# Redesigning an antibody Fv against a bacterial tautomerase family protein

The starting design is an antibody Fv whose heavy and light variable domains sit on the loops and an adjoining helix of a bacterial tautomerase family protein. All structures and binding effects described here are computed, and none has been measured.

Target sequence: MPLVRISLRRGKSAQHIAAIRNSVYRAMVEAFNVPQNDRFILVHQHDTEEFDYDPNYLDVPRTDDLVIIQIACNNTRTIEQKKAFYQRTAELLSKEPGLRPQDVFINLLETGKENWSFGNGVAQYA

Starting design: VH: QVQLQQSGPELVRPGASVKMSCKASGYTFTSGYMHWVKQRPGQALEWIGMIYPRRGSITLNQKFRGKATLNVDKSSNTAYMQLSSLTSEDSAVYYCAREDGAYTYWGQGTTLTVSS VL: DIQMTQSPASLSASVGETVTITCRASENILFLVTWYQQKQGKSPQLLVYNANRLKEGVPSRFSGSGSGTQFSLKINSLQPEDFGGYFCQHDLKLPYTFGGGTKLEVK

The predicted pose of the binder on its target:
């Protein structure tokens, strides 16, 4: 179960935003074996003053087209699966919507099954 | 259409400085990086550095720290590179190049000849 | 710094032939390679980015391939305008570095 938060600058088209959501989901299906009925993706658009980033951290040059992708997920994936996910996400986003790979920023937030409540105040995984 | 018009050829003496320009048109000047690249015959191209005009951030190749200084003038859509303490090793063609999304566009080059 | 080793340094071919130019990266650069054409006395022109993506307007006889550390630029059915210089660049991290170039000459 991944919960995805995608942050970017305001001003992109609905098609651009949809391409980002679809590419990220496809990468999760391929690299993390996410099932078809497990899709929770929020997009957060920010005005200029609410989107501060380092343009060259770790020698990766970034532009205002930067997309930051945070994924909360259970701690069930190997290092190899995570590396495959990072690479595949950058590849897919570079095709649709055509992002520079340097503008694809990913952070995984791993947690345990007891840390989810999907409704009704129930811990469905615990 | 993206155009990068570079300043004309320079003939200078060793020890001098030179400032060359790269005037941009056909796109939003502040929306991408401007790069500078050195080309000598018989050698691989060398990336000198880049500047992001919107934020004013500069990154230089360590080989060119103390040699190259990068600036922009946003009001004229022009990037500048100054080379200091010139030697014969600085004789080359210098390109500006601009990223526009995944594409890279190049200026026509500025030839620098350092001769005693 | 990542080293890009390009081969061959020069290549003679006839119009209508197919040629392949290769680049090897000193470390894994994933798919992050760019190919340029540079004709004598002219500025570089983008051909291929992200290993296998053609710039709009580049003829389909050009193709890029590879991943990891081994990359190729292939030119099918050479035309007279294809003779000139070619070089690769990695885009993984700064500083960017370039292959030594390939001079493609008419036989």
């Amino acid at each position: 179960m991944p919960l995805v938060r995608i942050s970017l600058r305001r001003g992109k088209s609905a098609q651009h935003i949809a391409a980002i959501r679809n590419s990220v989901y496809r990468a999760m299906v391929e690299a993390f074996n996410v099932p078809q009925n497990d899709r929770f993706i929020l997009v957060h658009q920010h005005d200029t003053e609410e989107f501060d980033y380092d343009p060259n951290y770790l020698d990766v040059p970034r532009t205002d087209d930067l997309v930051i992708i945070q994924i909360a997920c259970n701690n069930t994936r190997t290092i190899e699966q995570k590396k495959a996910f990072y690479q595949r996400t950058a590849e897919l986003l570079s095709k649709e919507p055509g992002l520079r790979p340097q503008d694809v920023f990913i952070n995984l937030l791993e947690t345990g099954k007891e840390n989810w409540s999907f409704g009704n105040g129930v811990a469905q995984y615990a | 259409q993206v155009q990068l018009q570079q300043s004309g050829p320079e003939l200078v003496r060793p020890g001098a400085s030179v400032k060359m320009s790269c005037k941009a048109s056909g796109y939003t000047f502040t929306s991408g990086y401007m790069h500078w690249v050195k080309q000598r015959p018989g050698q691989a191209l060398e990336w000198i550095g880049m500047i992001y005009p919107r934020r004013g951030s500069i990154t230089l190749n360590q080989k060119f720290r103390g040699k190259a200084t990068l600036n922009v003038d946003k009001s004229s859509n022009t990037a500048y590179m100054q080379l200091s303490s010139l030697t014969s090793e600085d004789s080359a063609v210098y390109y500006c190049a601009r990223e526009d999304g995944a594409y890279t566009y190049w200026g026509q080059g500025t030839t620098l000849t350092v001769s005693s | 710094d990542i080293q890009m080793t390009q081969s061959p340094a020069s290549l003679s071919a006839s119009v209508g032939e197919t040629v392949t130019i290769t680049c090897r990266a000193s470390e894994n650069i994933l798919f992050l390679v760019t190919w340029y054409q540079q004709k004598q006395g002219k500025s570089p022109q983008l051909l291929v980015y992200n290993a296998n993506r053609l710039k709009e307007g580049v003829p389909s006889r050009f193709s890029g391939s590879g991943s990891g550390t081994q990359f190729s630029l292939k030119i099918n059915s050479l035309q007279p305008e294809d003779f000139g210089g070619y070089f690769c660049q990695h885009d993984l991290k700064l500083p960017y570095t370039f292959g030594g170039g390939t001079k493609l000459e008419v036989k």

Heavy-chain residues carry the prefix H:, light-chain residues L:, and target residues none. Numbering runs sequentially along each chain, without an antibody numbering scheme.

In CDR-H1, H:Tyr33 lies against the target loop from Pro61 to Thr63. H:Arg54, H:Arg55 and H:Glu99 form salt bridges with Asp64, Asp52 and Arg100, respectively. CDR-L1 covers Pro101 and the helix around Ala90, while CDR-L3 meets Asp59 and Gln102. Each round modifies the working design, the best so far, and is judged against it.

## Round 1

L:R53S shortens a CDR-L2 arginine that rests against Lys95 on the target helix.

The predicted effect is neutral, and the change is not kept. Serine makes no lasting contact with the target. The original contact probably contributes little, since any packing between arginine and lysine also brings positive charges together.

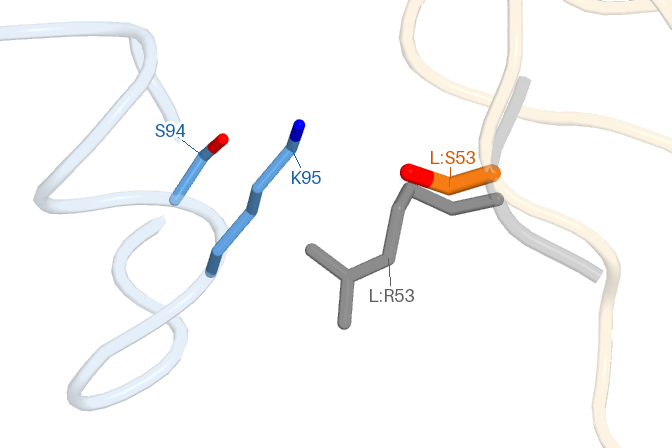
L:R53S beside target Ser94 and Lys95, with the old side chain gray, the new one orange and target residues blue. These views use one predicted model apiece and draw its polar contacts as dashes; the text counts only contacts that most of the models share.

## Round 2

H:Y33F + L:K93L removes a hydroxyl and a charge. H:Tyr33 hydrogen-bonds to the backbone of Pro55 and Arg62 and contacts Pro61, Arg62 and Thr63. L:Lys93 lies against Asp59.

The pair is expected to hurt and is dropped. Phenylalanine keeps the packing and reaches Arg100 but cannot make the hydrogen bonds, while leucine still touches Asp59. A bulky ring without its polar anchor may suit this loop poorly, or Asp59 may prefer a positive neighbor.

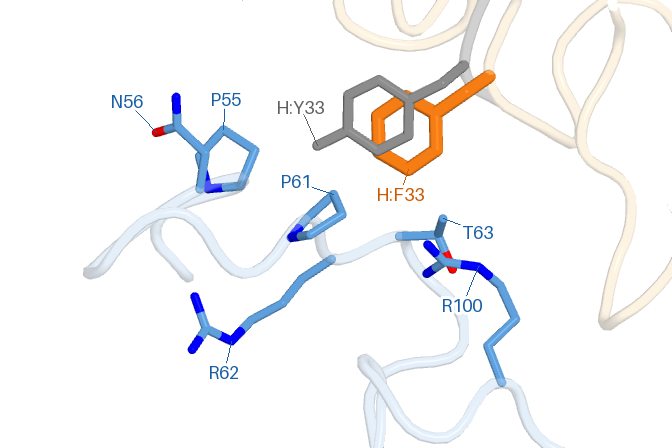
H:Y33F with target Pro55, Pro61, Arg62, Thr63 and Arg100.

## Round 3

This round combines H:Y33T + H:G101V + L:D91E + L:L94F. H:Tyr33 holds the loop around Arg62, and H:Gly101 grazes Arg100. The backbone of L:Asp91 hydrogen-bonds to Gln102. L:Leu94 shares a backbone hydrogen bond with Asp59 and leans on both Asp59 and Pro61.

The combination is computed to be strongly unfavorable, so the starting design stays. The variant cannot be placed reliably on the target. Larger side chains in CDR-H3 and CDR-L3 may crowd the interface, but no single change can be blamed.

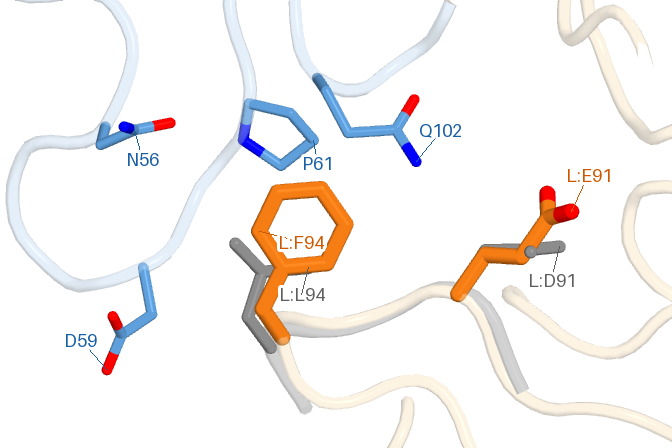
L:L94F and L:D91E with target Asn56, Asp59, Pro61 and Gln102.

## Round 4

The changes are H:R54K + H:R55K + H:A102L + L:R53N. H:Arg54 pairs with Asp64, while H:Arg55 pairs with Asp52, touches Tyr53 and hydrogen-bonds to its backbone. H:Ala102 has no stable partner, and L:Arg53 meets Lys95.

The predicted effect is positive, and this variant becomes the working design. Both lysines preserve the salt bridges. H:Lys55 also reaches Pro55, although H:Lys54 approaches the like-charged Arg9. H:Leu102 now lies against Gly98, Leu99 and Arg100, and L:Asn53 only brushes Lys95. Elsewhere, H:Tyr52 gains contacts with Tyr53 and Pro55, while CDR-L3 loses its backbone hydrogen bonds and its contact with Pro61. The surface newly buried by leucine is a plausible source of the gain, though the round does not isolate it.

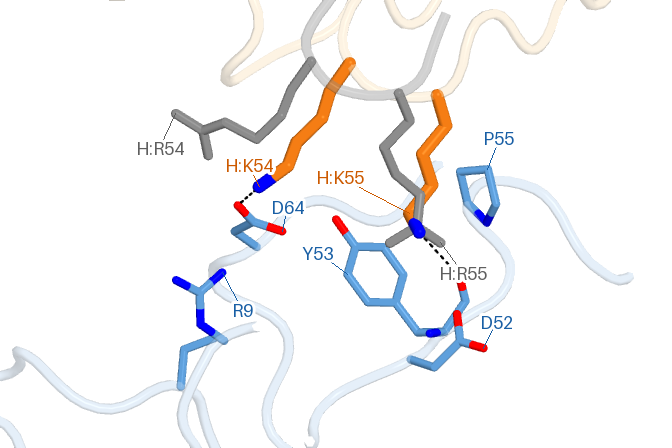
H:R55K and H:R54K with target Arg9, Asp52, Tyr53, Pro55 and Asp64.

## Round 5

H:Y33L puts a branched aliphatic side chain in place of the tyrosine that covers Pro61 to Thr63 and bonds to the backbone of Pro55 and Arg62.

This change is expected to help and is carried forward. Leucine touches only Thr63. Around it, H:Ser57 meets Pro55, H:Leu102 reaches Ser94, and L:Asp91 recovers its backbone bond to Gln102. H:Tyr52 and H:Lys55 release Pro55, and H:Tyr52 loses its bond to Tyr53.

Because the change stands alone, the predicted gain belongs to it, even though the residue makes fewer contacts. A smaller side chain may let the surrounding loops settle more comfortably.

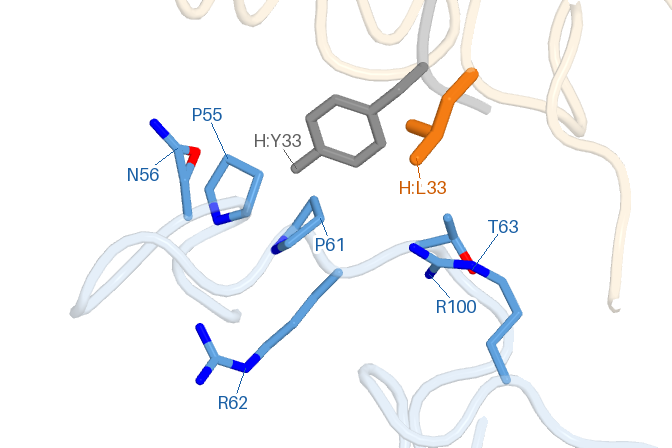
H:Y33L with target Pro55, Pro61, Arg62 and Thr63.

## Round 6

H:L33F + H:T59L + L:L92R + L:L94F enlarges residues on both chains. H:Leu33 touches Thr63, H:Thr59 hydrogen-bonds to Asn56, and L:Leu92 skims Val60. In the working design, L:Leu94 again has its original contacts with Asp59 and Pro61.

The predicted effect is negative, and the set is discarded. H:Phe33 spreads over Pro61 to Thr63 and Arg100, and H:Leu59 trades the hydrogen bond for packing. L:Arg92 finds no steady partner, while L:Phe94 retains only packing against Asp59. Restored bulk at H:33 or the lost hydrogen bonds could each be responsible.

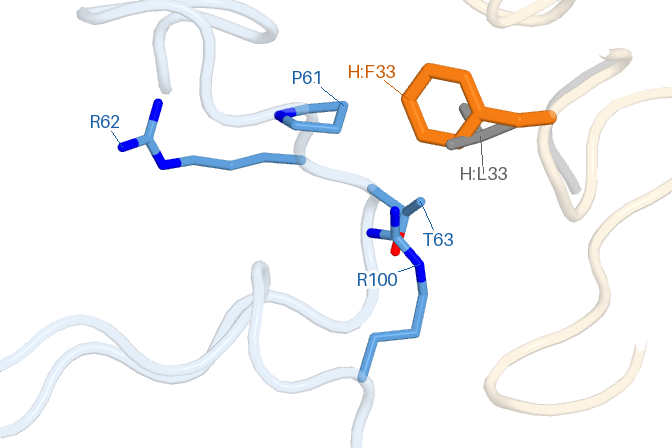
H:L33F with target Pro61, Arg62, Thr63 and Arg100.

## Round 7

Next comes H:S57D + H:E99K + L:F31M + L:Y96V. H:Ser57 touches Pro55, and H:Glu99 pairs with Arg100. L:Phe31 lies across Gln87, Ala90, Glu91 and Pro101, while L:Tyr96 makes glancing contact with Pro61, Arg100 and Gln102.

Together they are expected to hurt badly, and none is kept. No dependable binding arrangement emerges. Placing lysine opposite Arg100 would turn attraction into repulsion, which makes it a reasonable suspect, but losing the broad aromatic contact on the helix could also matter.

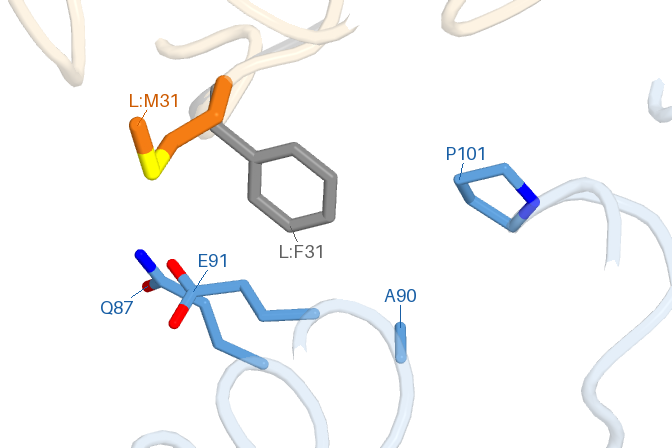
L:F31M laid onto the earlier design's pose, with target Gln87, Ala90, Glu91 and Pro101.

## Round 8

H:K55V + L:L32M alters a lysine whose contact is now with Tyr53 and a leucine that rests on Pro101.

The pair is computed to be strongly unfavorable, leaving the working design as it is. Methionine still touches Pro101, but valine loses hold of the target, the Fv shifts, and H:Ser57 leaves Pro55. Valine may be too short to reach Tyr53, and it removes a positive charge near acidic residues. A contribution from methionine cannot be excluded.

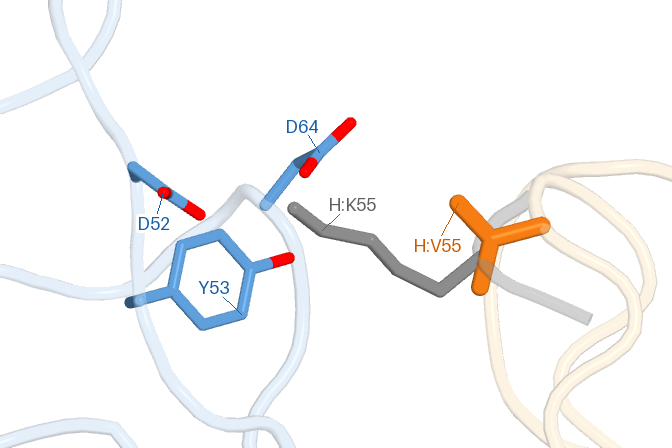
H:K55V with target Asp52, Tyr53 and Asp64.

## Round 9

The changes are H:Y52Q + L:K93Y. H:Tyr52 contacts Thr63 and hydrogen-bonds to the Asp64 backbone, while L:Lys93 adjoins Asp59.

Little difference is predicted, and the pair is not adopted. Glutamine touches Pro55 and hydrogen-bonds to Tyr53 and the Arg62 backbone, and the new tyrosine sits against Val60. H:Lys55 regains Pro55 as L:Phe31 loses Gln87. The variant appears to exchange one set of contacts for another of similar worth.

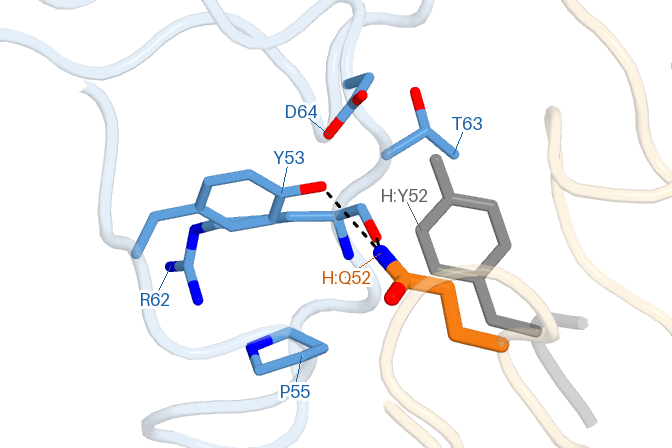
H:Y52Q with target Tyr53, Pro55, Arg62, Thr63 and Asp64.

## Round 10

H:G56D + L:K93R replaces a glycine with no regular target contact and the lysine beside Asp59.

The pair is computed to be favorable, and both changes enter the working design. H:Asp56 makes no steady contact, L:Arg93 stays against Asp59, and H:Ser57 gains a hydrogen bond to Asn56. Aspartate may restrict the flexible CDR-H2 loop and so position its neighbor, or arginine may complement Asp59 better. The contacts do not settle which matters.

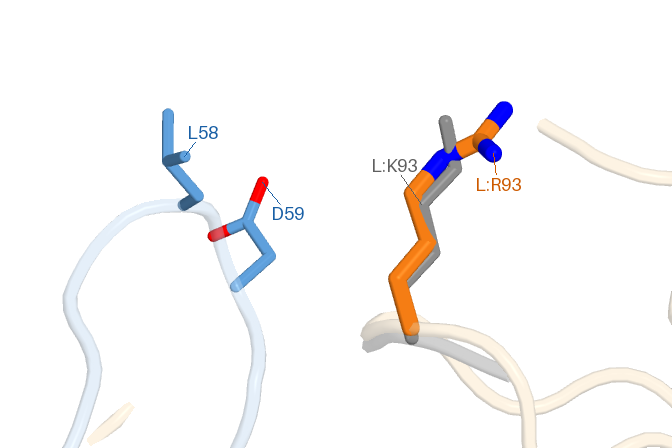
L:K93R with target Leu58 and Asp59.

## Round 11

This round tries H:G101H + L:L94I. H:Gly101 just reaches Arg100, and L:Leu94 contacts Asp59 and Pro61, with its backbone bonded to that of Asp59.

The changes are expected to hurt and are set aside. Histidine hydrogen-bonds to Asp65, and CDR-L2 gains bonds to Lys95. However, L:Ile94 loses Pro61 and the backbone bond, L:Arg93 leaves Asp59, and L:Asp91 bonds to Gln102 through its side chain instead of its backbone. Disturbance of CDR-L3, whichever change causes it, may outweigh the new polar contacts.

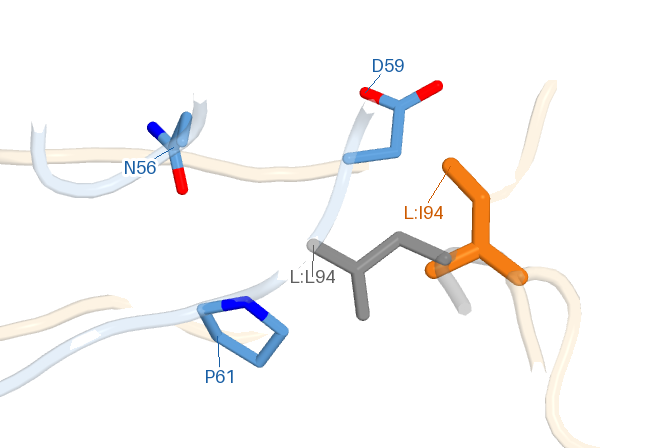
L:L94I with target Asn56, Asp59 and Pro61.

## Round 12

L:L32Q + L:N50A changes a leucine and an asparagine that both lie against Pro101.

The predicted effect is about nil, so the working design stands. Glutamine maintains the Pro101 contact, whereas alanine only grazes Ser94. H:Leu102 picks up Leu99 and Arg100, and L:Asn52 hydrogen-bonds to Lys95. This region seems tolerant, perhaps because nearby gains offset the loss.

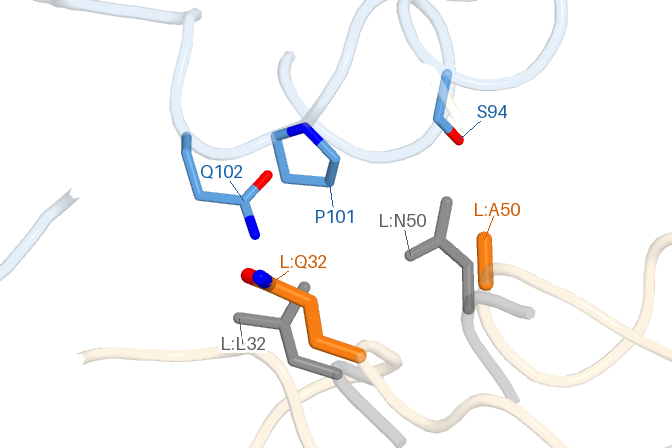
L:L32Q and L:N50A with target Ser94, Pro101 and Gln102.

## Round 13

The set is H:L33F + H:Y52R + H:L102V + L:L94Y. H:Leu33 and H:Tyr52 touch Thr63, and the tyrosine also bonds to the Asp64 backbone. H:Leu102 covers Ser94 and Gly98, and L:Leu94 holds Asp59 and Pro61.

The predicted effect is sharply negative, and the set is rejected. The modelled complex is too uncertain for its contacts to be read. Aromatic residues at H:33 and L:94 recall round 6 and may crowd the target loop, although the other changes could share the responsibility.

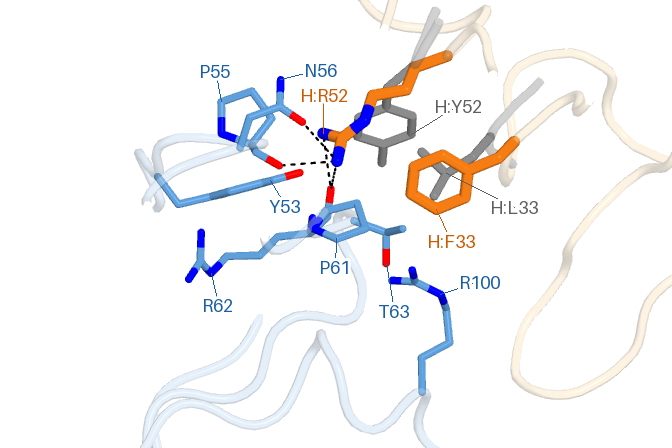
H:Y52R and H:L33F with target Tyr53, Pro55, Pro61, Arg62 and Thr63.

## Round 14

H:L33I + H:S57A alters the leucine on Thr63 and the serine that touches Pro55 and hydrogen-bonds to Asn56.

The pair is expected neither to help nor to hurt, and it is not retained. Isoleucine keeps Thr63, and alanine keeps Pro55 without the hydrogen bond. Unless the effects cancel, this suggests that either aliphatic isomer fits at H:33 and that the serine's bond is dispensable.

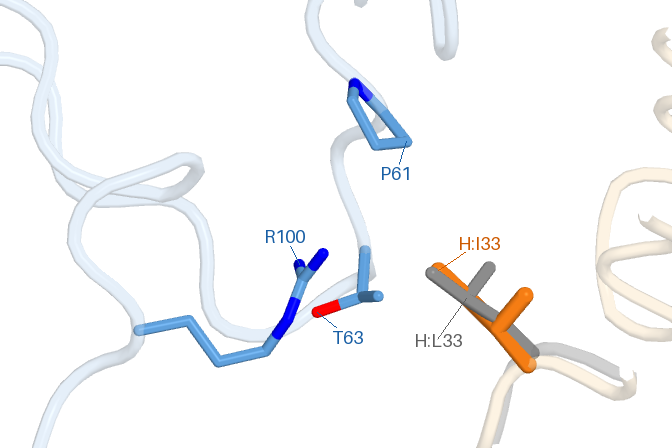
H:L33I with target Pro61, Thr63 and Arg100.

## What the target asks of a binder

The best design is the one from round 10, computed to be far more favorable than the start. It carries H:Y33L + H:R54K + H:R55K + H:G56D + H:A102L + L:R53N + L:K93R.

Final design: VH: QVQLQQSGPELVRPGASVKMSCKASGYTFTSGLMHWVKQRPGQALEWIGMIYPKKDSITLNQKFRGKATLNVDKSSNTAYMQLSSLTSEDSAVYYCAREDGLYTYWGQGTTLTVSS VL: DIQMTQSPASLSASVGETVTITCRASENILFLVTWYQQKQGKSPQLLVYNANNLKEGVPSRFSGSGSGTQFSLKINSLQPEDFGGYFCQHDLRLPYTFGGGTKLEVK

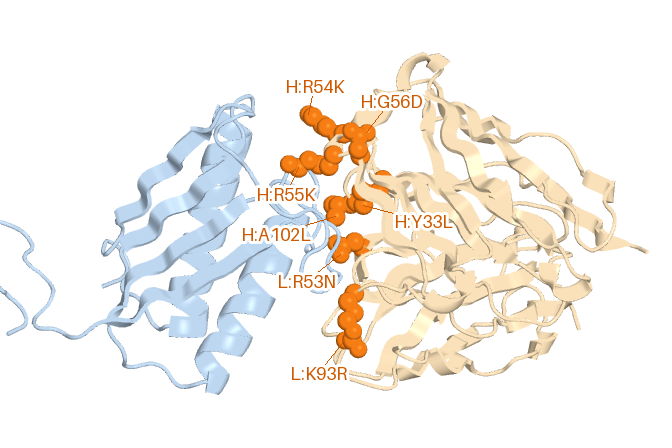
The whole final complex, with the target pale blue, the binder pale orange and side chains that differ from the start shown as orange spheres.

Along the target stretch from Asp52 to Asp64, the predictions favor a medium aliphatic side chain at H:33, the only gain traced to a single change. They also favor long, positive residues at H:54 and H:55, facing Asp64 and Tyr53, with L:Arg93 beside Asp59 and L:Leu94 against Asp59 and Pro61. On the helix and the following loop, the favored design keeps aromatic L:Phe31, pairs acidic H:Glu99 with Arg100, and lays hydrophobic H:Leu102 over Ser94 and Gly98. Positions L:53, L:50 and H:57 appear more forgiving.

The predictions argue against phenylalanine at H:33, valine at H:55, charge reversal at H:99, enlarging H:Gly101 and replacing L:Leu94. Each of these cautions rests on combined changes, so the individual costs remain uncertain.